A nanobody against the isomerase YddE

The target was YddE, a bacterial isomerase, represented by a sequence that may cover only one domain of the protein.

Target sequence: MGNDIARKYRLYQIDSFTKEKLSGNPAGVITNAEGLSSGEMQRIARELNNSETACIFKSDNSESDVHIRFFTPTHEVPICGHATIAAHYARAVENSLNTGKVYHRTGAGILPVDVINEDNDYKIIMTQGSISFGAVIDGLALENIFTAFNIAGNAVIVFKSELLLE

Starting nanobody: QVQLQESGGGLVQAGGSLRLSCAASGRTSGIPYMGWYRQAPGKERELVATIMSDGVTYYADSVRGRFTIARDNAKNTVYLQMNSLNPEDTAVYYCNALYEDEETGSYKDYWGQGTQVTVSS

The site considered here was built largely from loops, including target residues H75 to C80 and T106 to G109, with neighbouring strands and helices completing the surface. It offered a mixture of nonpolar side chains, charged groups and accessible backbone. Residues are numbered sequentially along each chain, without an antibody numbering scheme.

Every structure was computed, and every statement about binding was inferred from those models rather than measured. The starting nanobody could not be placed on the target with confidence. A script chose the edits, and each variant was made from and compared with the best design so far, called the current lead.

1. Y107S, in the binder's third complementarity-determining region (CDR3), was predicted to stabilize the complex greatly. The nanobody now took up a defined position, with S107 hydrogen bonding to target E52 through both its backbone and its side chain. A serine hydroxyl suits a carboxylate lying close to the main chain. Removal of the bulky ring may also have let the loop settle, although the uncertain starting model left these explanations hard to separate. The variant became the current lead.

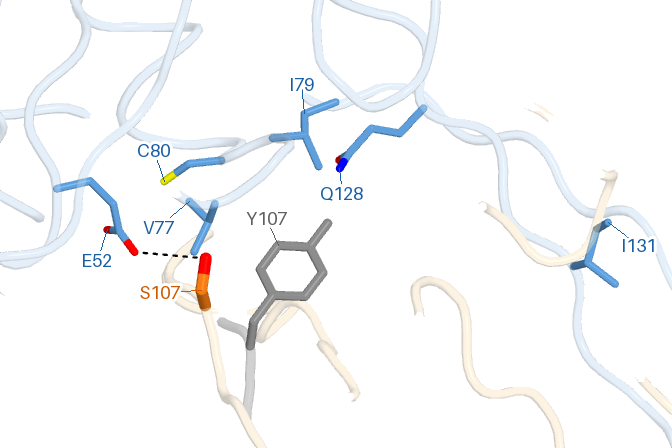
Y107S near target E52, C80 and Q128, with the old side chain in gray, the new one in orange and target residues in blue. Dashes in these pictures mark polar contacts in a single prediction; a bond that most other predictions lack is treated as absent in the text.

2. G30R, in CDR1, was expected to reduce affinity sharply. The glycine had only grazed target I131 and F133, and with arginine there was no longer a reliable binding arrangement. A long, charged side chain was probably a poor neighbour for these hydrophobic residues. G30 was kept.

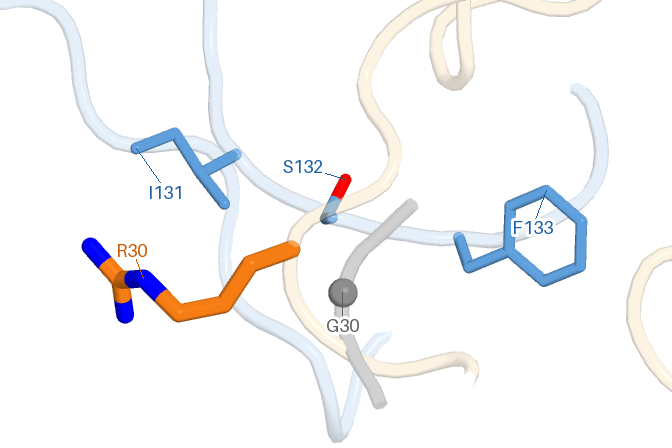
G30R beside target I131, S132 and F133.

3. For M52K, in CDR2, a large enhancement of affinity was expected. Methionine had rested against target A108, whereas lysine made only marginal contact with it. Binder N73 also lost its packing against target F133, and binder E100 its hydrogen bond to target Q128. These losses did not explain the gain, and no salt bridge appeared to account for it. The current lead became M52K/Y107S.

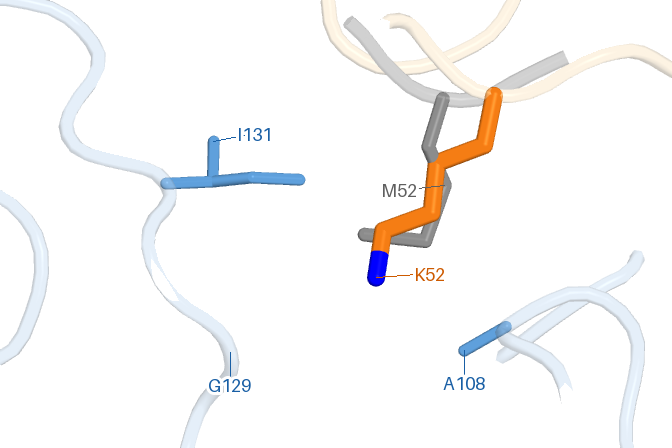
M52K with target A108, G129 and I131.

4. The CDR3 edit E100G was predicted to destabilize the complex severely. The glutamate had lain against target C80 and hydrogen bonded to the backbone of G81. Glycine held no lasting contact, the nanobody shifted, and binder D109 stopped packing against target H75. A carboxylate is well suited to a backbone amide where a loop enters a helix, so E100 probably helped fix the position of CDR3. The edit was discarded.

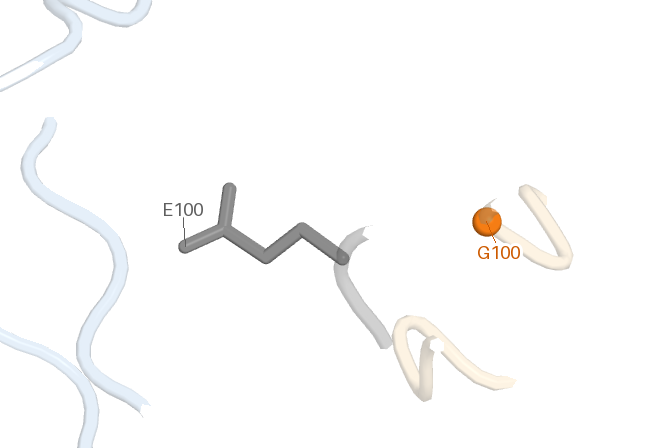
E100G, with the old binder laid onto the new pose and no target residue near enough to draw.

5. Y33F, in CDR1, left predicted affinity essentially unchanged. Phenylalanine met target P78, I79 and A108 just as tyrosine had. This nonpolar patch appeared to use the aromatic ring and to have little need of the hydroxyl. The current lead retained Y33.

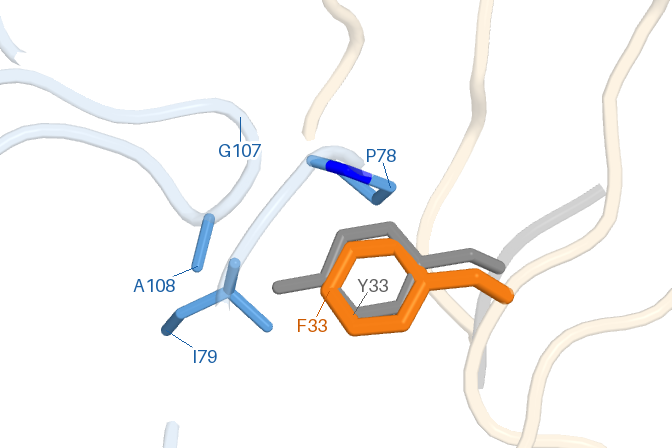
Y33F among target P78, I79, G107 and A108.

6. With G105S in CDR3, the complex was predicted to be about as stable as before. The glycine had formed a main-chain hydrogen bond with the backbone of target G81. Serine preserved it, added a similar bond to H82, and packed against target F17, G81 and H82. The extra contacts brought no evident benefit, perhaps because they were offset by the cost of burying a hydroxyl or adjusting the loop. The edit was not carried forward.

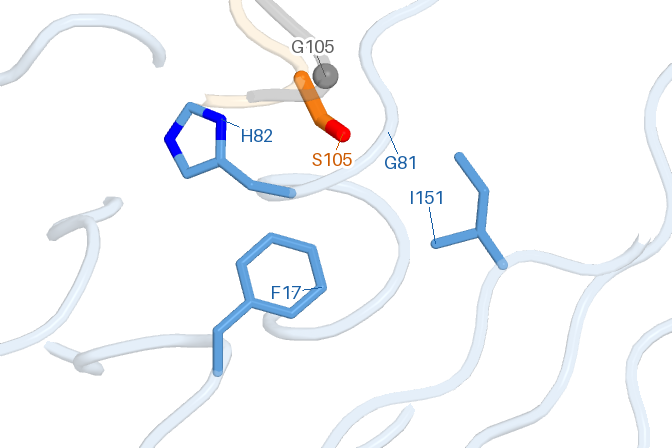
G105S with target F17, G81, H82 and I151.

7. A steep reduction in affinity was expected from P32A, in CDR1. The proline had made no persistent contact with the target, yet the alanine variant could not be placed reliably. Since the proline ring restricts the backbone, it may have shaped the loop that presented the adjacent Y33. P32 stayed.

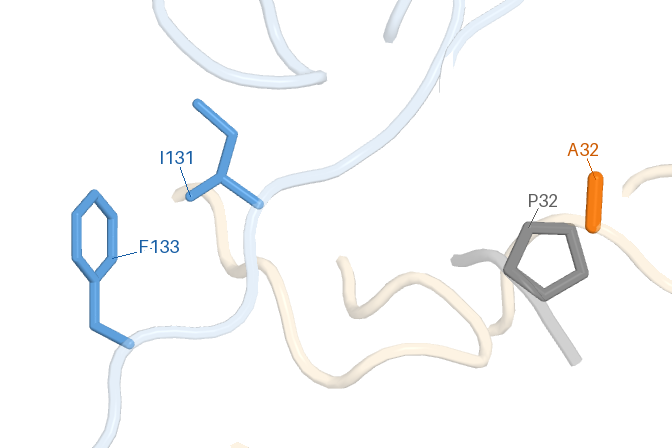
P32A near target I131 and F133.

8. P32I, at the same position, was predicted to destabilize the complex greatly. Here too the model gave no dependable binding mode. A larger hydrophobic side chain thus served no better than alanine, which suggested that proline contributed backbone geometry more than nonpolar bulk. The current lead was unchanged.

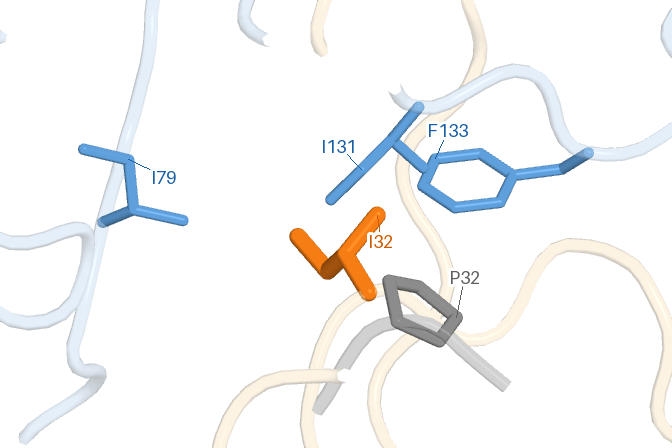
P32I laid onto the earlier design's pose, with target I79, I131 and F133.

9. The CDR2 edit Y58P was expected to reduce affinity substantially. Tyrosine had hydrogen bonded to target H67 and packed against H67, T106 and G107. Proline instead met G107, A108 and G109 in a shifted complex. Binder L47 moved from target E76 to P78, while binder Y33 lost its contact with P78. Proline has neither the reach nor the hydroxyl of tyrosine and may also have distorted the backbone; its new contacts apparently could not compensate. Y58 was retained.

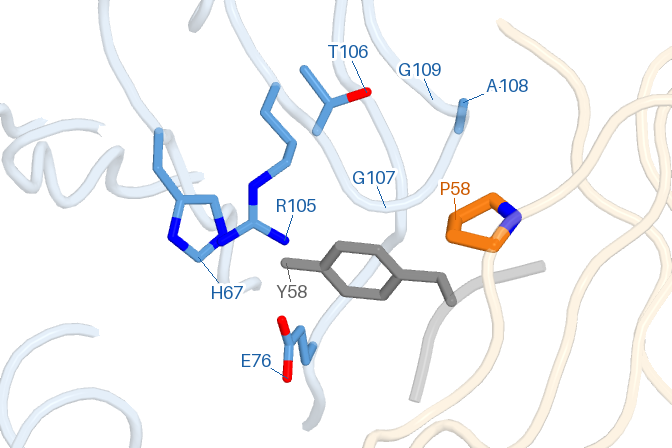
Y58P with target H67, E76 and R105 to G109.

10. S106D, in CDR3, was predicted neither to stabilize nor to destabilize the complex appreciably. Aspartate kept the serine's hydrogen bond to target N25 and gained one to H82, and binder E100 recovered its bond to target Q128. However, the new carboxylate lay close to target E52, and repulsion between the negative charges may have cancelled the benefit. Serine remained in the current lead.

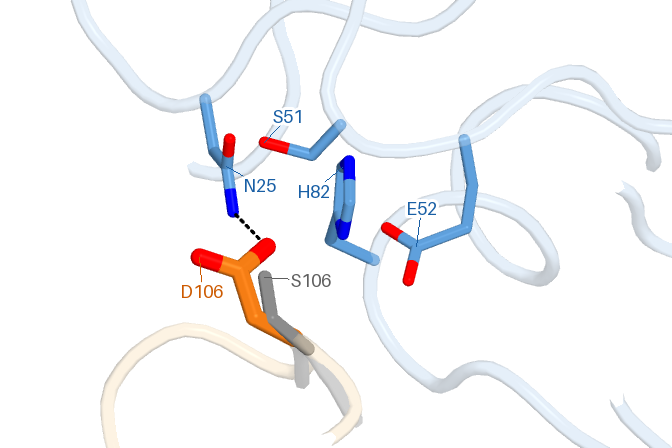
S106D among target N25, S51, E52 and H82.

11. Little change in affinity was expected from E102N, also in CDR3. The glutamate had leaned on target F149, while the shorter, neutral asparagine only brushed I151. Neither the charge nor the contact with F149 seemed to matter much. The edit was not adopted.

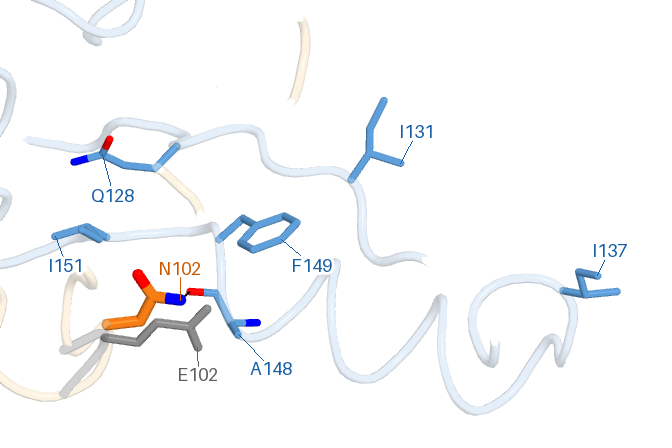
E102N with target residues including A148, F149 and I151.

12. G30S, in CDR1, made no appreciable difference to the predicted stability of the complex. In the current lead G30 no longer touched the target consistently, and neither did serine. Glycine was therefore not essential here. The earlier result with arginine may have reflected its size or charge, although that edit was made before M52K was present. G30 was left in place.

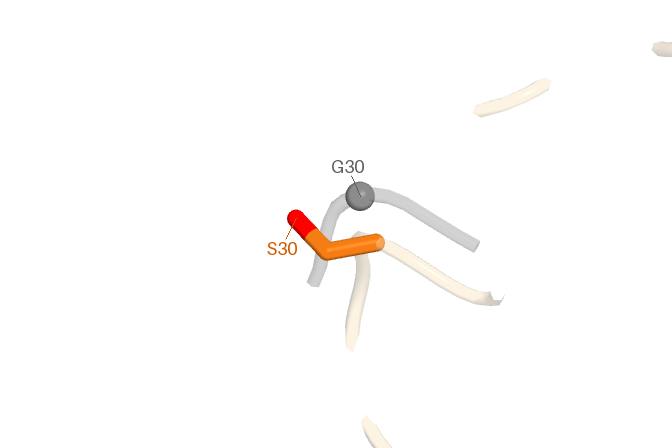
G30S, with no target residue close enough to be drawn.

13. L98P, near the start of CDR3, was predicted to destabilize the complex strongly. Leucine had covered target V77 and P78, a natural match of nonpolar surfaces, and the proline variant had no well-defined position on the target. Proline both shortens the side chain and removes a backbone hydrogen bond donor, so lost packing and a disturbed loop base were each plausible causes. The variant was set aside.

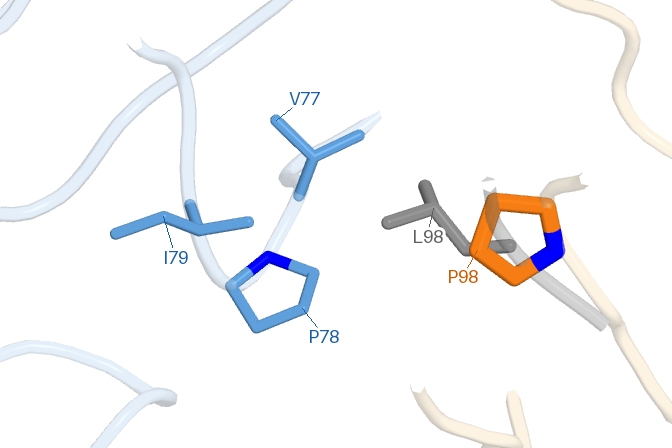
L98P laid onto the earlier design's pose, with target V77, P78 and I79.

14. For D109L, toward the end of CDR3, the expected reduction in affinity was large. Aspartate had both hydrogen bonded to and packed against target H75, whereas with leucine the binding mode became uncertain. Leucine has a similar branched shape but cannot hydrogen bond to an imidazole, which pointed to a need for a polar partner here. D109 was kept.

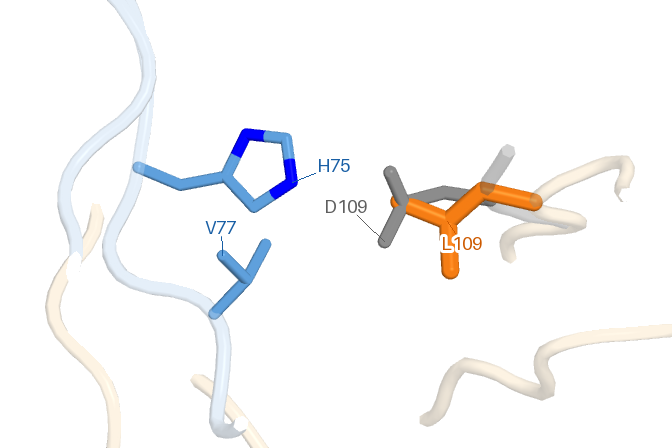
D109L laid onto the earlier design's pose, with target H75 and V77.

15. P32Y, in CDR1, was expected to reduce affinity drastically. Once more, replacing a residue with no regular target contact left the nanobody without a trustworthy placement. Small, branched and aromatic replacements had now behaved alike, strengthening the inference that proline acted through the conformation of the loop. The current lead stood.

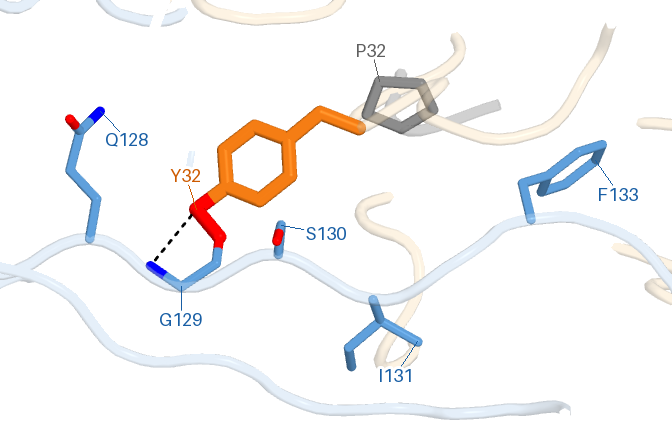
P32Y near target Q128 to I131 and F133.

16. Severe destabilization of the complex was predicted for L98D, in CDR3. The leucine's packing against target V77 and P78 gave way to a model with no settled interface. A carboxylate would have had to shed water against a patch offering no compensating charge. Together with L98P, this suggested a need for a nonpolar side chain of sufficient reach. The edit was dropped.

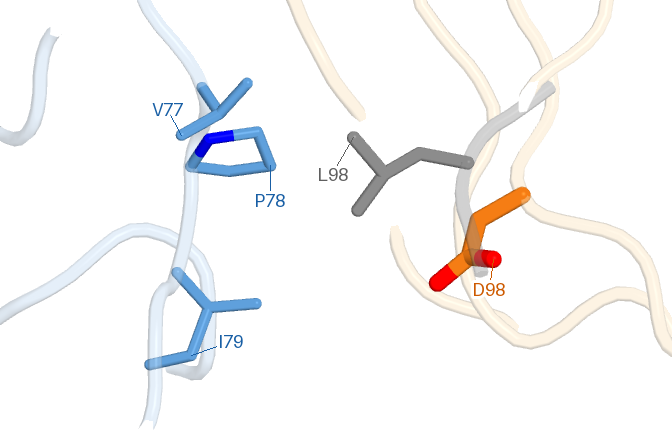
L98D laid onto the earlier design's pose, beside target V77, P78 and I79.

17. L98F, at the same position, was expected to enhance affinity, a clear gain though smaller than those from Y107S and M52K. Phenylalanine kept the contact with target V77 and P78, and binder E100 gained packing against target I79. Meanwhile, hydrogen bonds from binder G105, S106 and S107 to target G81, N25 and E52, respectively, were lost. The broader ring may have fitted the nonpolar patch well enough to outweigh those losses. This variant became the current lead.

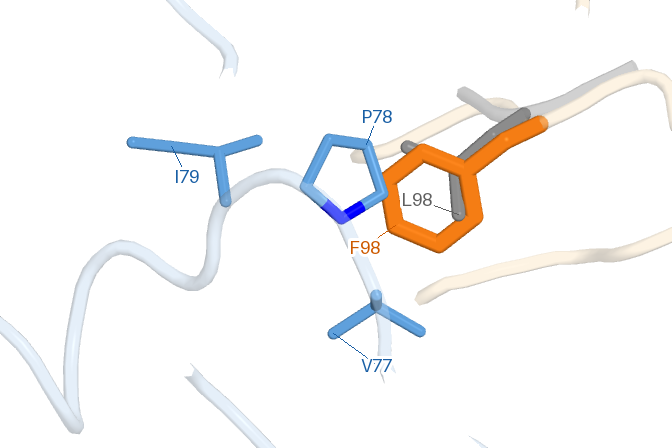
L98F with target V77, P78 and I79.

The best design overall was M52K/L98F/Y107S. Its interface was modelled with confidence, and it was predicted to form a far more stable complex than the starting nanobody.

Final nanobody: QVQLQESGGGLVQAGGSLRLSCAASGRTSGIPYMGWYRQAPGKERELVATIKSDGVTYYADSVRGRFTIARDNAKNTVYLQMNSLNPEDTAVYYCNAFYEDEETGSSKDYWGQGTQVTVSS

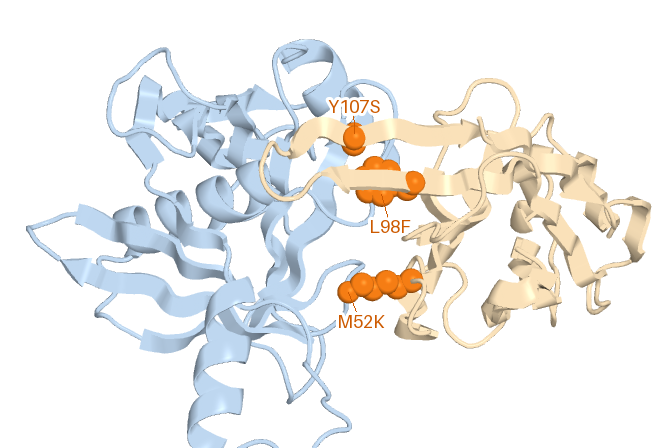
The whole final complex, with the target in pale blue, the binder in pale orange and the side chains of M52K/L98F/Y107S as orange spheres.

Taken together, the predictions favored a binder that enclosed the target stretch from H75 to G81 and matched its changing chemistry. The nonpolar middle, V77 to I79, called for hydrophobic partners: phenylalanine in preference to leucine at binder position 98, and either tyrosine or phenylalanine at 33, with binder T50 also resting on P78. The ends called for hydrogen bond acceptors, binder D109 for target H75 and binder E100 for the backbone of target G81. Framework residues Y37, L47 and W111 packed around target H75 and E76, although their importance was never tested by an edit.

Outside this stretch, the predictions favored tyrosine at binder position 58, against target H67, T106 and G107. Binder E44 lay against target Q42 and R43, and the backbone of binder T104 hydrogen bonded to target N25. Proline at 32, lysine at 52 and serine at 107 were also preferred, even though none was among the binder's steady contacts in the final model.

The changes to avoid, by these predictions, were replacing binder P32, putting proline at 58 or 98, introducing aspartate at 98 or arginine at 30, and stripping the polar side chains from 100 or 109. Extra hydrogen bonds at 105 and 106 offered no predicted advantage. Like charges remained close together, binder D61 near target D60 and binder R64 near target R105, and whether relieving them would enhance predicted affinity was left untested.